Binder design against a Nocardioides DUF3515 domain-containing protein

Target sequence: MGPALVGCGGGDGGDGGGPVEVEAPDLAGADAAACASLLDDLPATLAGQEAREVSPGSAPAAAWGDPALVLTCGVAEPAGLDEFASCQVVDGVDWFVPPEQLDDPGGDVLMTTIGTRPRVSLLVPADLRGPTSSTALVELADPVKDDLEKVDRCG

Starting minibinder: QEEEEEKDYIVTLEIKDKDGHIFQFSFSLKSDKPLETDGEFIINGDNVDDVITENDEINRRFLDFYHFMFGEPDEDDIEYLRVRIRKR

This is the structural model for those sequences.
């Protein structure tokens, strides 16, 4: 018997048996309305991954797959974002990716939109890096552009 | 103006995939050597380690970006790669 048996429930938290736990941003007014509109427009599957429930159910967030891709609407500006920050653009949506996460192929990547109101993040779990990343970002481009205001752009 | 030996550049890497989607990666780079280039070339999966440019940091940043977005390089997935370097 190994440590994996003791930690099975905790270590396997992305198995699709239970809701994905997310931190719910504090939203009100126009931001809450925009996030609701975005969430209504999100695809039922993302990059071939099936939709999952999130917890708390009131969170402005969506999840797909196991391990989960997690989109959260209304997030704060990420640390390290400035006018010289690196930027990834996919079909017209600007994303900030922390360089240290990009450099670590075994880690999760938390992407955050640049210049949208409200701001959106997408968590890409380590196991889904690669073609799933690009496919997810392509599929999110239209909903993000359609439902969120573009107030700035990177570089 | 230029009060330091090193200068700031903006590097923009652009990939168009075979389905017509555009992916760009932009970042700042300091260099004491002049860096201006425009290029278009196809990444070969067998030769991905070949230098895109003469700058090792640009090539490393490209590979990190590529692996995150597409996994292992495959020329069948990419229509073009374009590199632009401009002084800030």
């Amino acid at each position: 018997m190994g440590p994996a048996l003791v930690g099975c429930g905790g270590g396997d938290g992305g198995d699709g048996g239970g809701p994905v736990e997310v931190e719910a941003p504090d939203l009100a007014g126009a931001d809450a309305a925009a996030c609701a509109s975005l969430l209504d427009d999100l695809p039922a599957t993302l990059a071939g991954q099936e939709a999952r429930e999130v917890s708390p159910g009131s969170a402005p967030a969506a999840a797909w797959g196991d391990p989960a891709l997690v989109l959260t609407c209304g997030v704060a500006e990420p640390a390290g974002l400035d006018e010289f920050a690196s930027c990834q653009v996919v079909d017209g949506v600007d994303w900030f990716v922390p360089p240290e996460q990009l450099d670590d192929p075994g880690g999760d990547v938390l992407m955050t939109t640049i210049g949208t109101r409200p701001r959106v993040s997408l968590l890409v779990p380590a196991d889904l890096r690669g073609p799933t990343s690009s496919t997810a970002l392509v599929e999110l481009a239209d909903p993000v552009k359609d439902d969120l205001e573009k107030v700035d752009r990177c570089g | 103006q230029e009060e330091e030996e090193e200068k700031d550049y903006i590097v923009t890497l652009e990939i168009k995939d075979k389905d017509g989607h555009i992916f760009q990666f932009s970042f700042s780079l300091k260099s004491d050597k002049p860096l201006e280039t425009d290029g278009e070339f196809i990444i070969n999966g067998d030769n991905v380690d070949d230098v895109i440019t003469e700058n090792d940091e640009i090539n490393r940043r490209f590979l990190d970006f590529y692996h995150f977005m597409f996994g292992e390089p495959d020329e069948d997935d990419i229509e073009y790669l374009r590199v632009r370097i401009r002084k800030r």

All structures and binding outcomes here are predictions, untested by experiment.

1. By the model's reckoning, F23M/F27W binds about as well as the starting design, which remains the baseline. On binder strand 2, M23 keeps target V90 and S134 but loses V138, while W27 settles against target S86. The loss and gain may cancel.

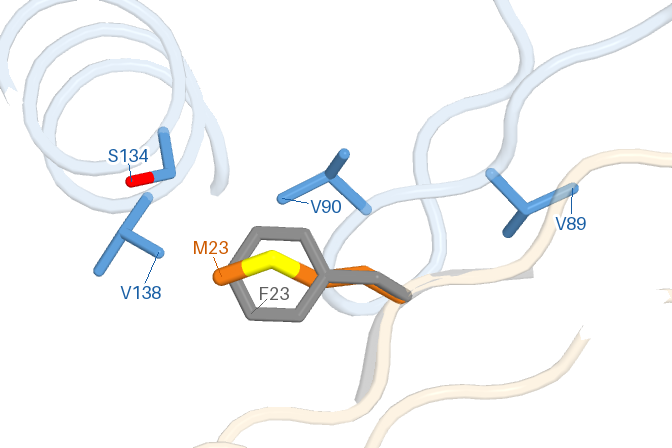
F23M beside target V90, S134 and V138, with the old side chain gray, the new one orange and the target blue. Each close-up shows one of several predicted models, with close polar atoms joined by dashes; a bond that most other predictions lack is treated as absent in the text.

2. Note on Q24V/M69L/F70L: predicted binding stays put. V24 keeps the backbone hydrogen bond to target V89. On binder helix 1, L69 gives up target Q88 and L137, and L70 only grazes target S134. The reduced packing seems tolerated, but the edits are not kept.

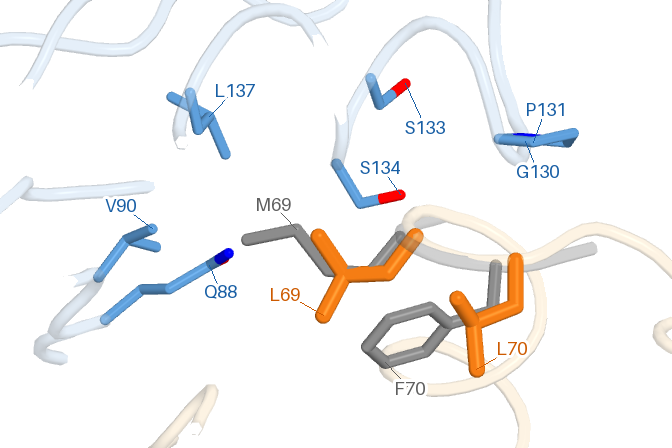
M69L/F70L near target Q88, S134 and L137.

3. The predicted affinity of F23N/F68I comes out far behind the baseline. N23 trades its packing for a hydrogen bond to target Q88. The shorter I68 still reaches target L102, V109 and R129, but not M111 or V124. Poorer filling of this largely hydrophobic pocket is a tentative explanation, since neither edit is isolated.

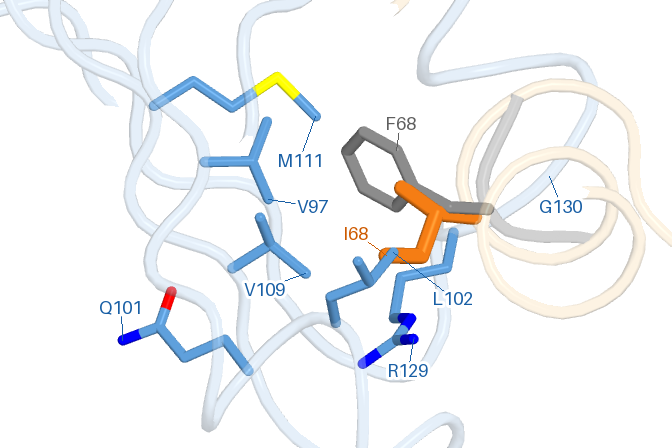
F68I among target L102, V109, M111 and R129.

4. The model makes H21K/F23A/F70N a far weaker binder than the baseline. K21 loses the histidine's hydrogen bond to target D91, neither K21 nor A23 holds a steady contact, and N70 slips off target S134. Stripping two strand neighbors together leaves target V90 and V138 without their partners, which probably contributes.

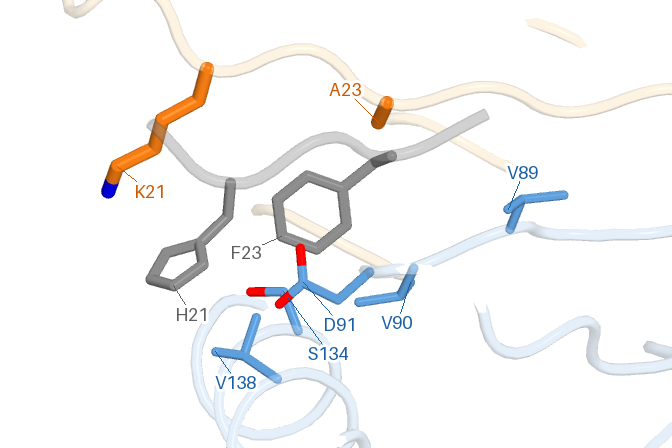
H21K/F23A near target V90, D91 and V138.

5. Note on F23N/F25I: computed binding holds level. N23 only brushes target V90, and I25 target Q88, so both rings appear dispensable here. F23N also occurs in variant 3, which points suspicion for that loss toward F68I.

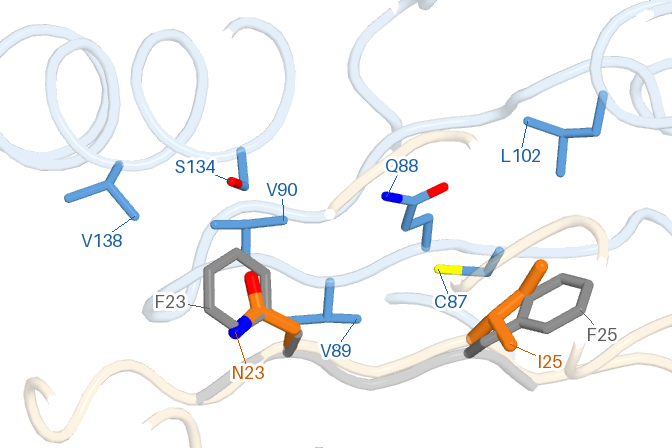
F23N/F25I beside target Q88, V90 and L102.

6. The modelled affinity of S28W/F65V comes out even with the baseline. W28 exchanges a hydrogen bond to the target F84 backbone for packing against E83 and A85 in the same loop. The smaller V65 largely withdraws from target Q88. The new loop contacts may offset these losses.

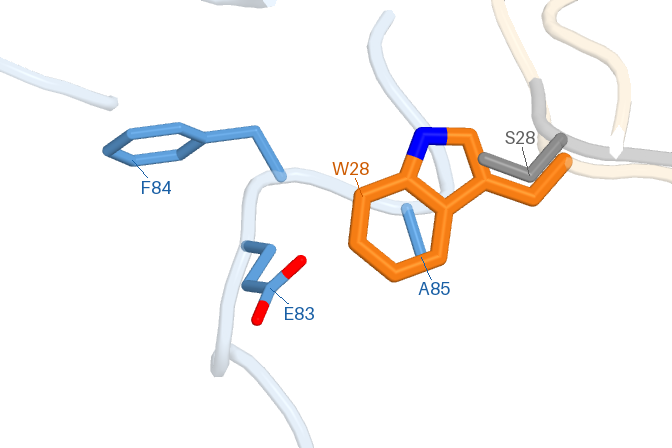
S28W beside target E83, F84 and A85.

7. By the model's reckoning, I22M/F23I/D64K matches the baseline. M22 bonds to target D91 through its backbone, as isoleucine does, and I23 retains only target V90. K64 replaces a like-charge encounter with target D103 by packing and a hydrogen bond to its backbone, yet the combination brings no net gain.

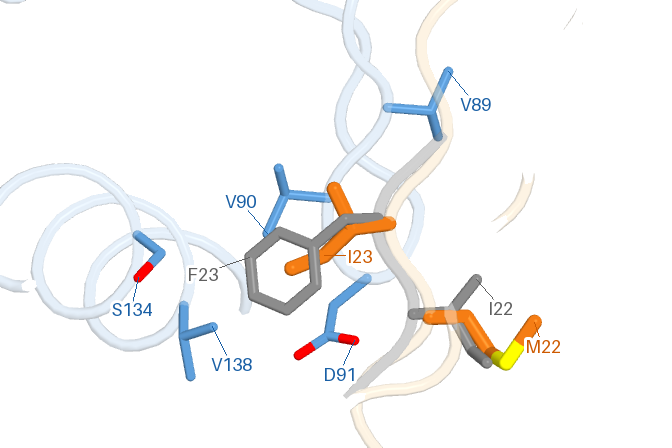
I22M/F23I near target V90, D91 and V138.

8. Note on S28N/M69Y: predicted binding goes up. Y69 keeps methionine's packing with target Q88, S134 and L137, adds V90 and S133, and hydrogen bonds to Q88. A ring with a polar tip plausibly suits this mixed surface. N28, which rests against target F84 instead of bonding to its backbone, may share the credit. This variant becomes the baseline.

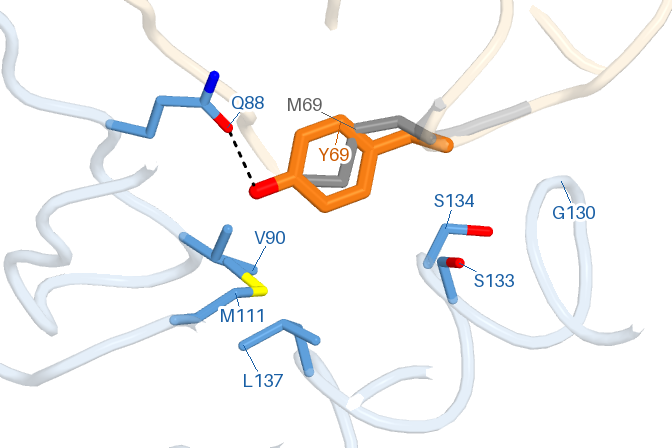
M69Y among target Q88, V90, S134 and L137.

9. The computed affinity of S26E/F68Y/Y69H comes out even with the new baseline. E26 preserves the backbone pairing with target C87. Y68 loses the pocket around target M111, and H69 holds only target S134. The contacts do not explain why such extensive losses cost so little.

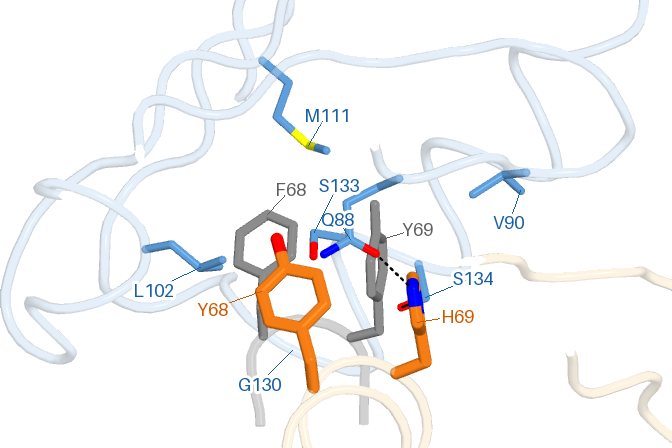
F68Y/Y69H near target Q88, M111 and S134.

10. The model rates F25S/H67L as good a binder as the baseline. S25 replaces the ring's packing against target S86, Q88 and L102 with a hydrogen bond to Q88, which may compensate. Binder position 67 only skims target G130 with either side chain.

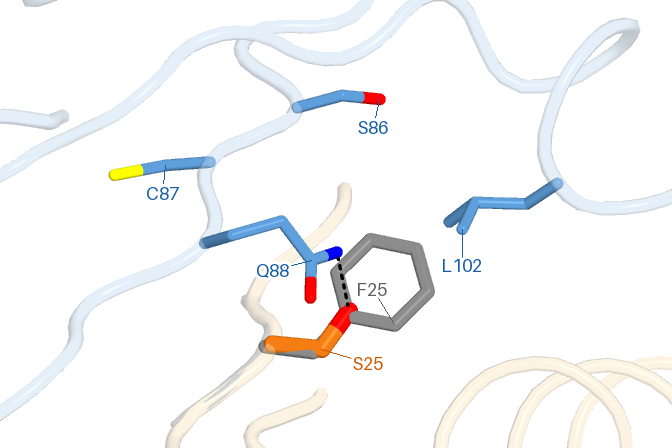
F25S beside target S86, Q88 and L102.

11. Note on I22K/F65W/F68Y: predicted binding goes down. K22 retains its backbone bonds to target D91, and W65 gains a hydrogen bond to target Q88. Y68 stays in the pocket but loses target V124, while binder Y69 loses target S133. The larger rings may crowd the helix face. F68Y is tolerated in variant 9, however, so it cannot be singled out.

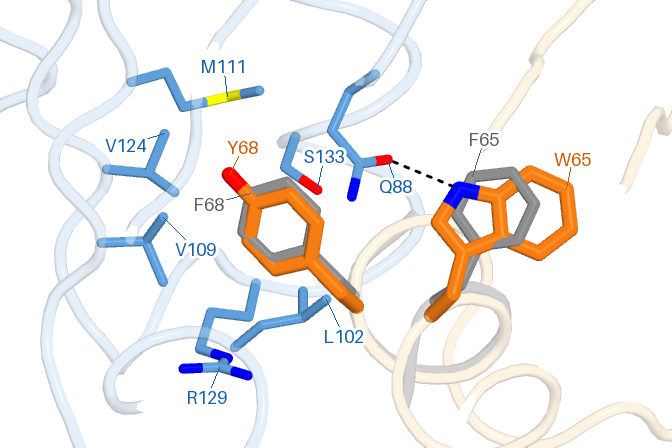
F65W/F68Y near target Q88, M111 and V124.

12. The modelled affinity of H21L/N28Y falls behind the baseline. Y28 spreads across target E83, F84 and A85. L21 still touches target V138 but cannot hydrogen bond to D91, and binder I22 loses its backbone bonds to that aspartate too. Together with variant 4, this suggests that H21 helps secure this end of the strand.

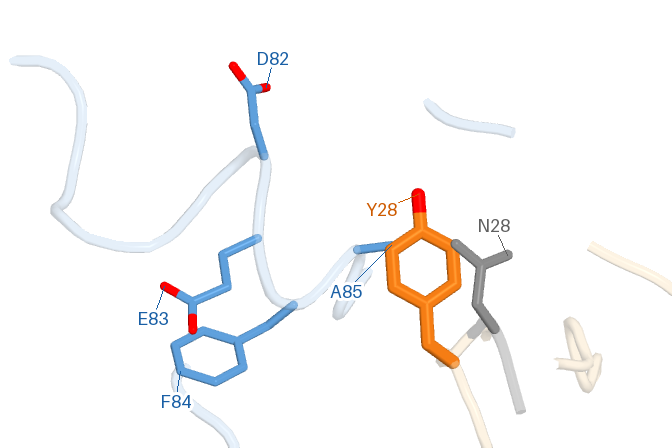
N28Y beside target E83, F84 and A85.

13. By the model's reckoning, Q24E/S26V/F70L is a stronger binder than the baseline. V26 keeps the backbone bond to target C87 and adds packing with both C87 and C154. E24 gains packing with target V89, while L70 eases off target S134. Valine favors strands and suits nonpolar cysteine surfaces, making it a likely contributor, though no edit is isolated. All three enter the baseline.

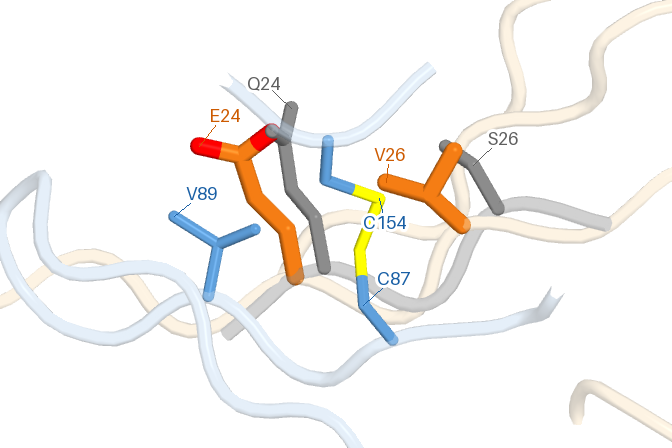
Q24E/S26V beside target C87, V89 and C154.

14. Note on D8E/I10V/V26A: predicted binding drops sharply. A26 keeps its backbone bond but no longer packs with target C87 or C154. On binder strand 1, E8 mostly leaves target F84, and V10 loses a faint contact with target G155. Binder N28 also comes off target F84. The result fits a role for V26, although the loop losses may matter too.

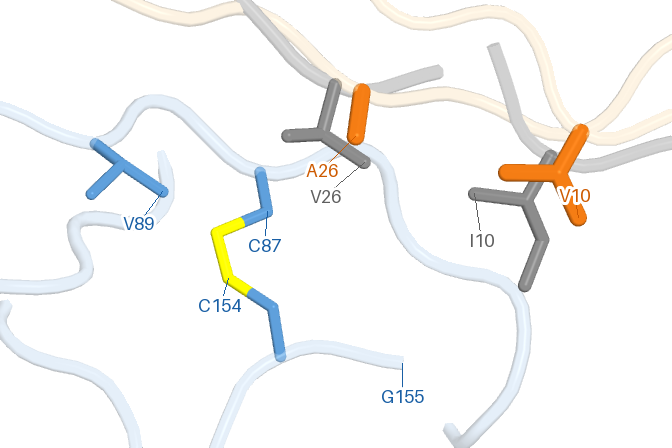
I10V/V26A near target C87, C154 and G155.

15. The computed affinity of F25K/Y69F comes out far behind the baseline. K25 retains target Q88 but loses S86, C87 and L102, and binder V26 parts from target C154. F69 trades target L102 for Q88, V90, S134 and L137. Since that ring remains well packed, the charge at binder position 25 is the likelier culprit, though the missing hydroxyl cannot be excluded.

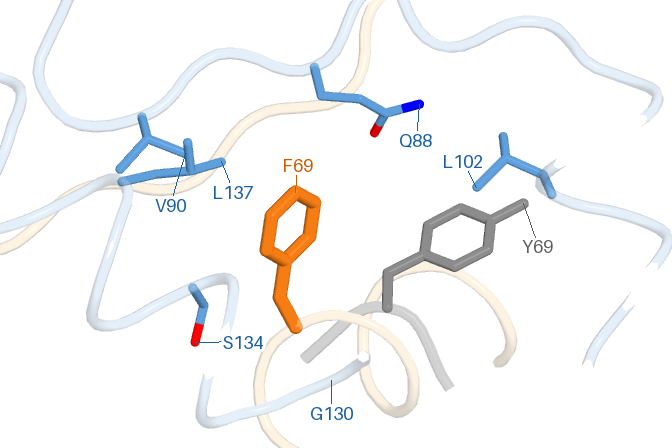
Y69F among target Q88, V90, L102 and L137.

16. The model makes E24Y/F25E a weaker binder than the baseline. Y24 preserves the contacts with target V89. E25 hydrogen bonds to target S86 and Q88 but loses C87 and L102, and contacts with target D91 thin out. As in variant 15, a charge may sit poorly beside the target's hydrophobic L102.

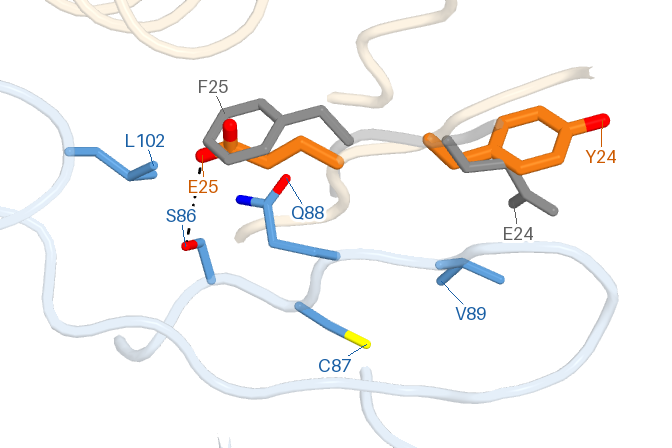
E24Y/F25E beside target S86, Q88, V89 and L102.

The best design is variant 13, which carries Q24E/S26V/S28N/M69Y/F70L. It is predicted to bind far better than the start, with a confidently modelled interface.

Final sequence: QEEEEEKDYIVTLEIKDKDGHIFEFVFNLKSDKPLETDGEFIINGDNVDDVITENDEINRRFLDFYHFYLGEPDEDDIEYLRVRIRKR

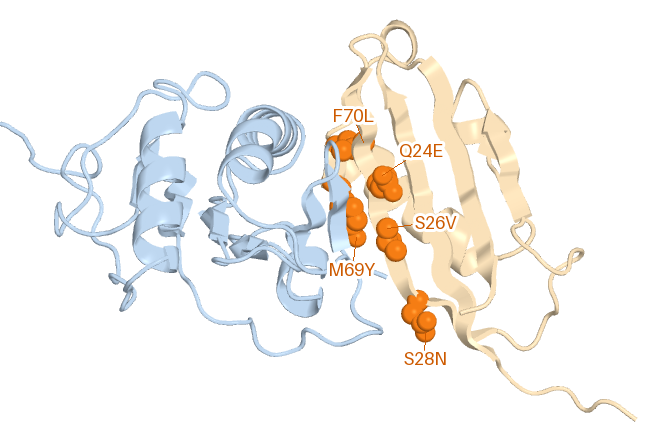
The final complex, with the target pale blue, the binder pale orange and side chains that differ from the start as orange spheres.

The predictions favor a binder strand paired along the target's edge, with the backbones of binder positions 22, 24 and 26 bonded to target D91, V89 and C87. Positions 22 and 24 accept several side chains. Position 26 does best with valine against target C87 and C154, and position 21 with a histidine that bonds to target D91. Position 25 tolerates uncharged residues of different sizes, and position 23 need not be aromatic. Binder D8, N28 and R88 gather around target F84.

On the binder helix, the predictions favor Y69 near target S134 and L102. Phenylalanine is the safest choice at position 68, although its pocket contacts are not consistent across models. The changes to avoid, each seen only alongside other edits, are replacing H21, placing a charge at 25, shrinking V26 to alanine and putting isoleucine at 68.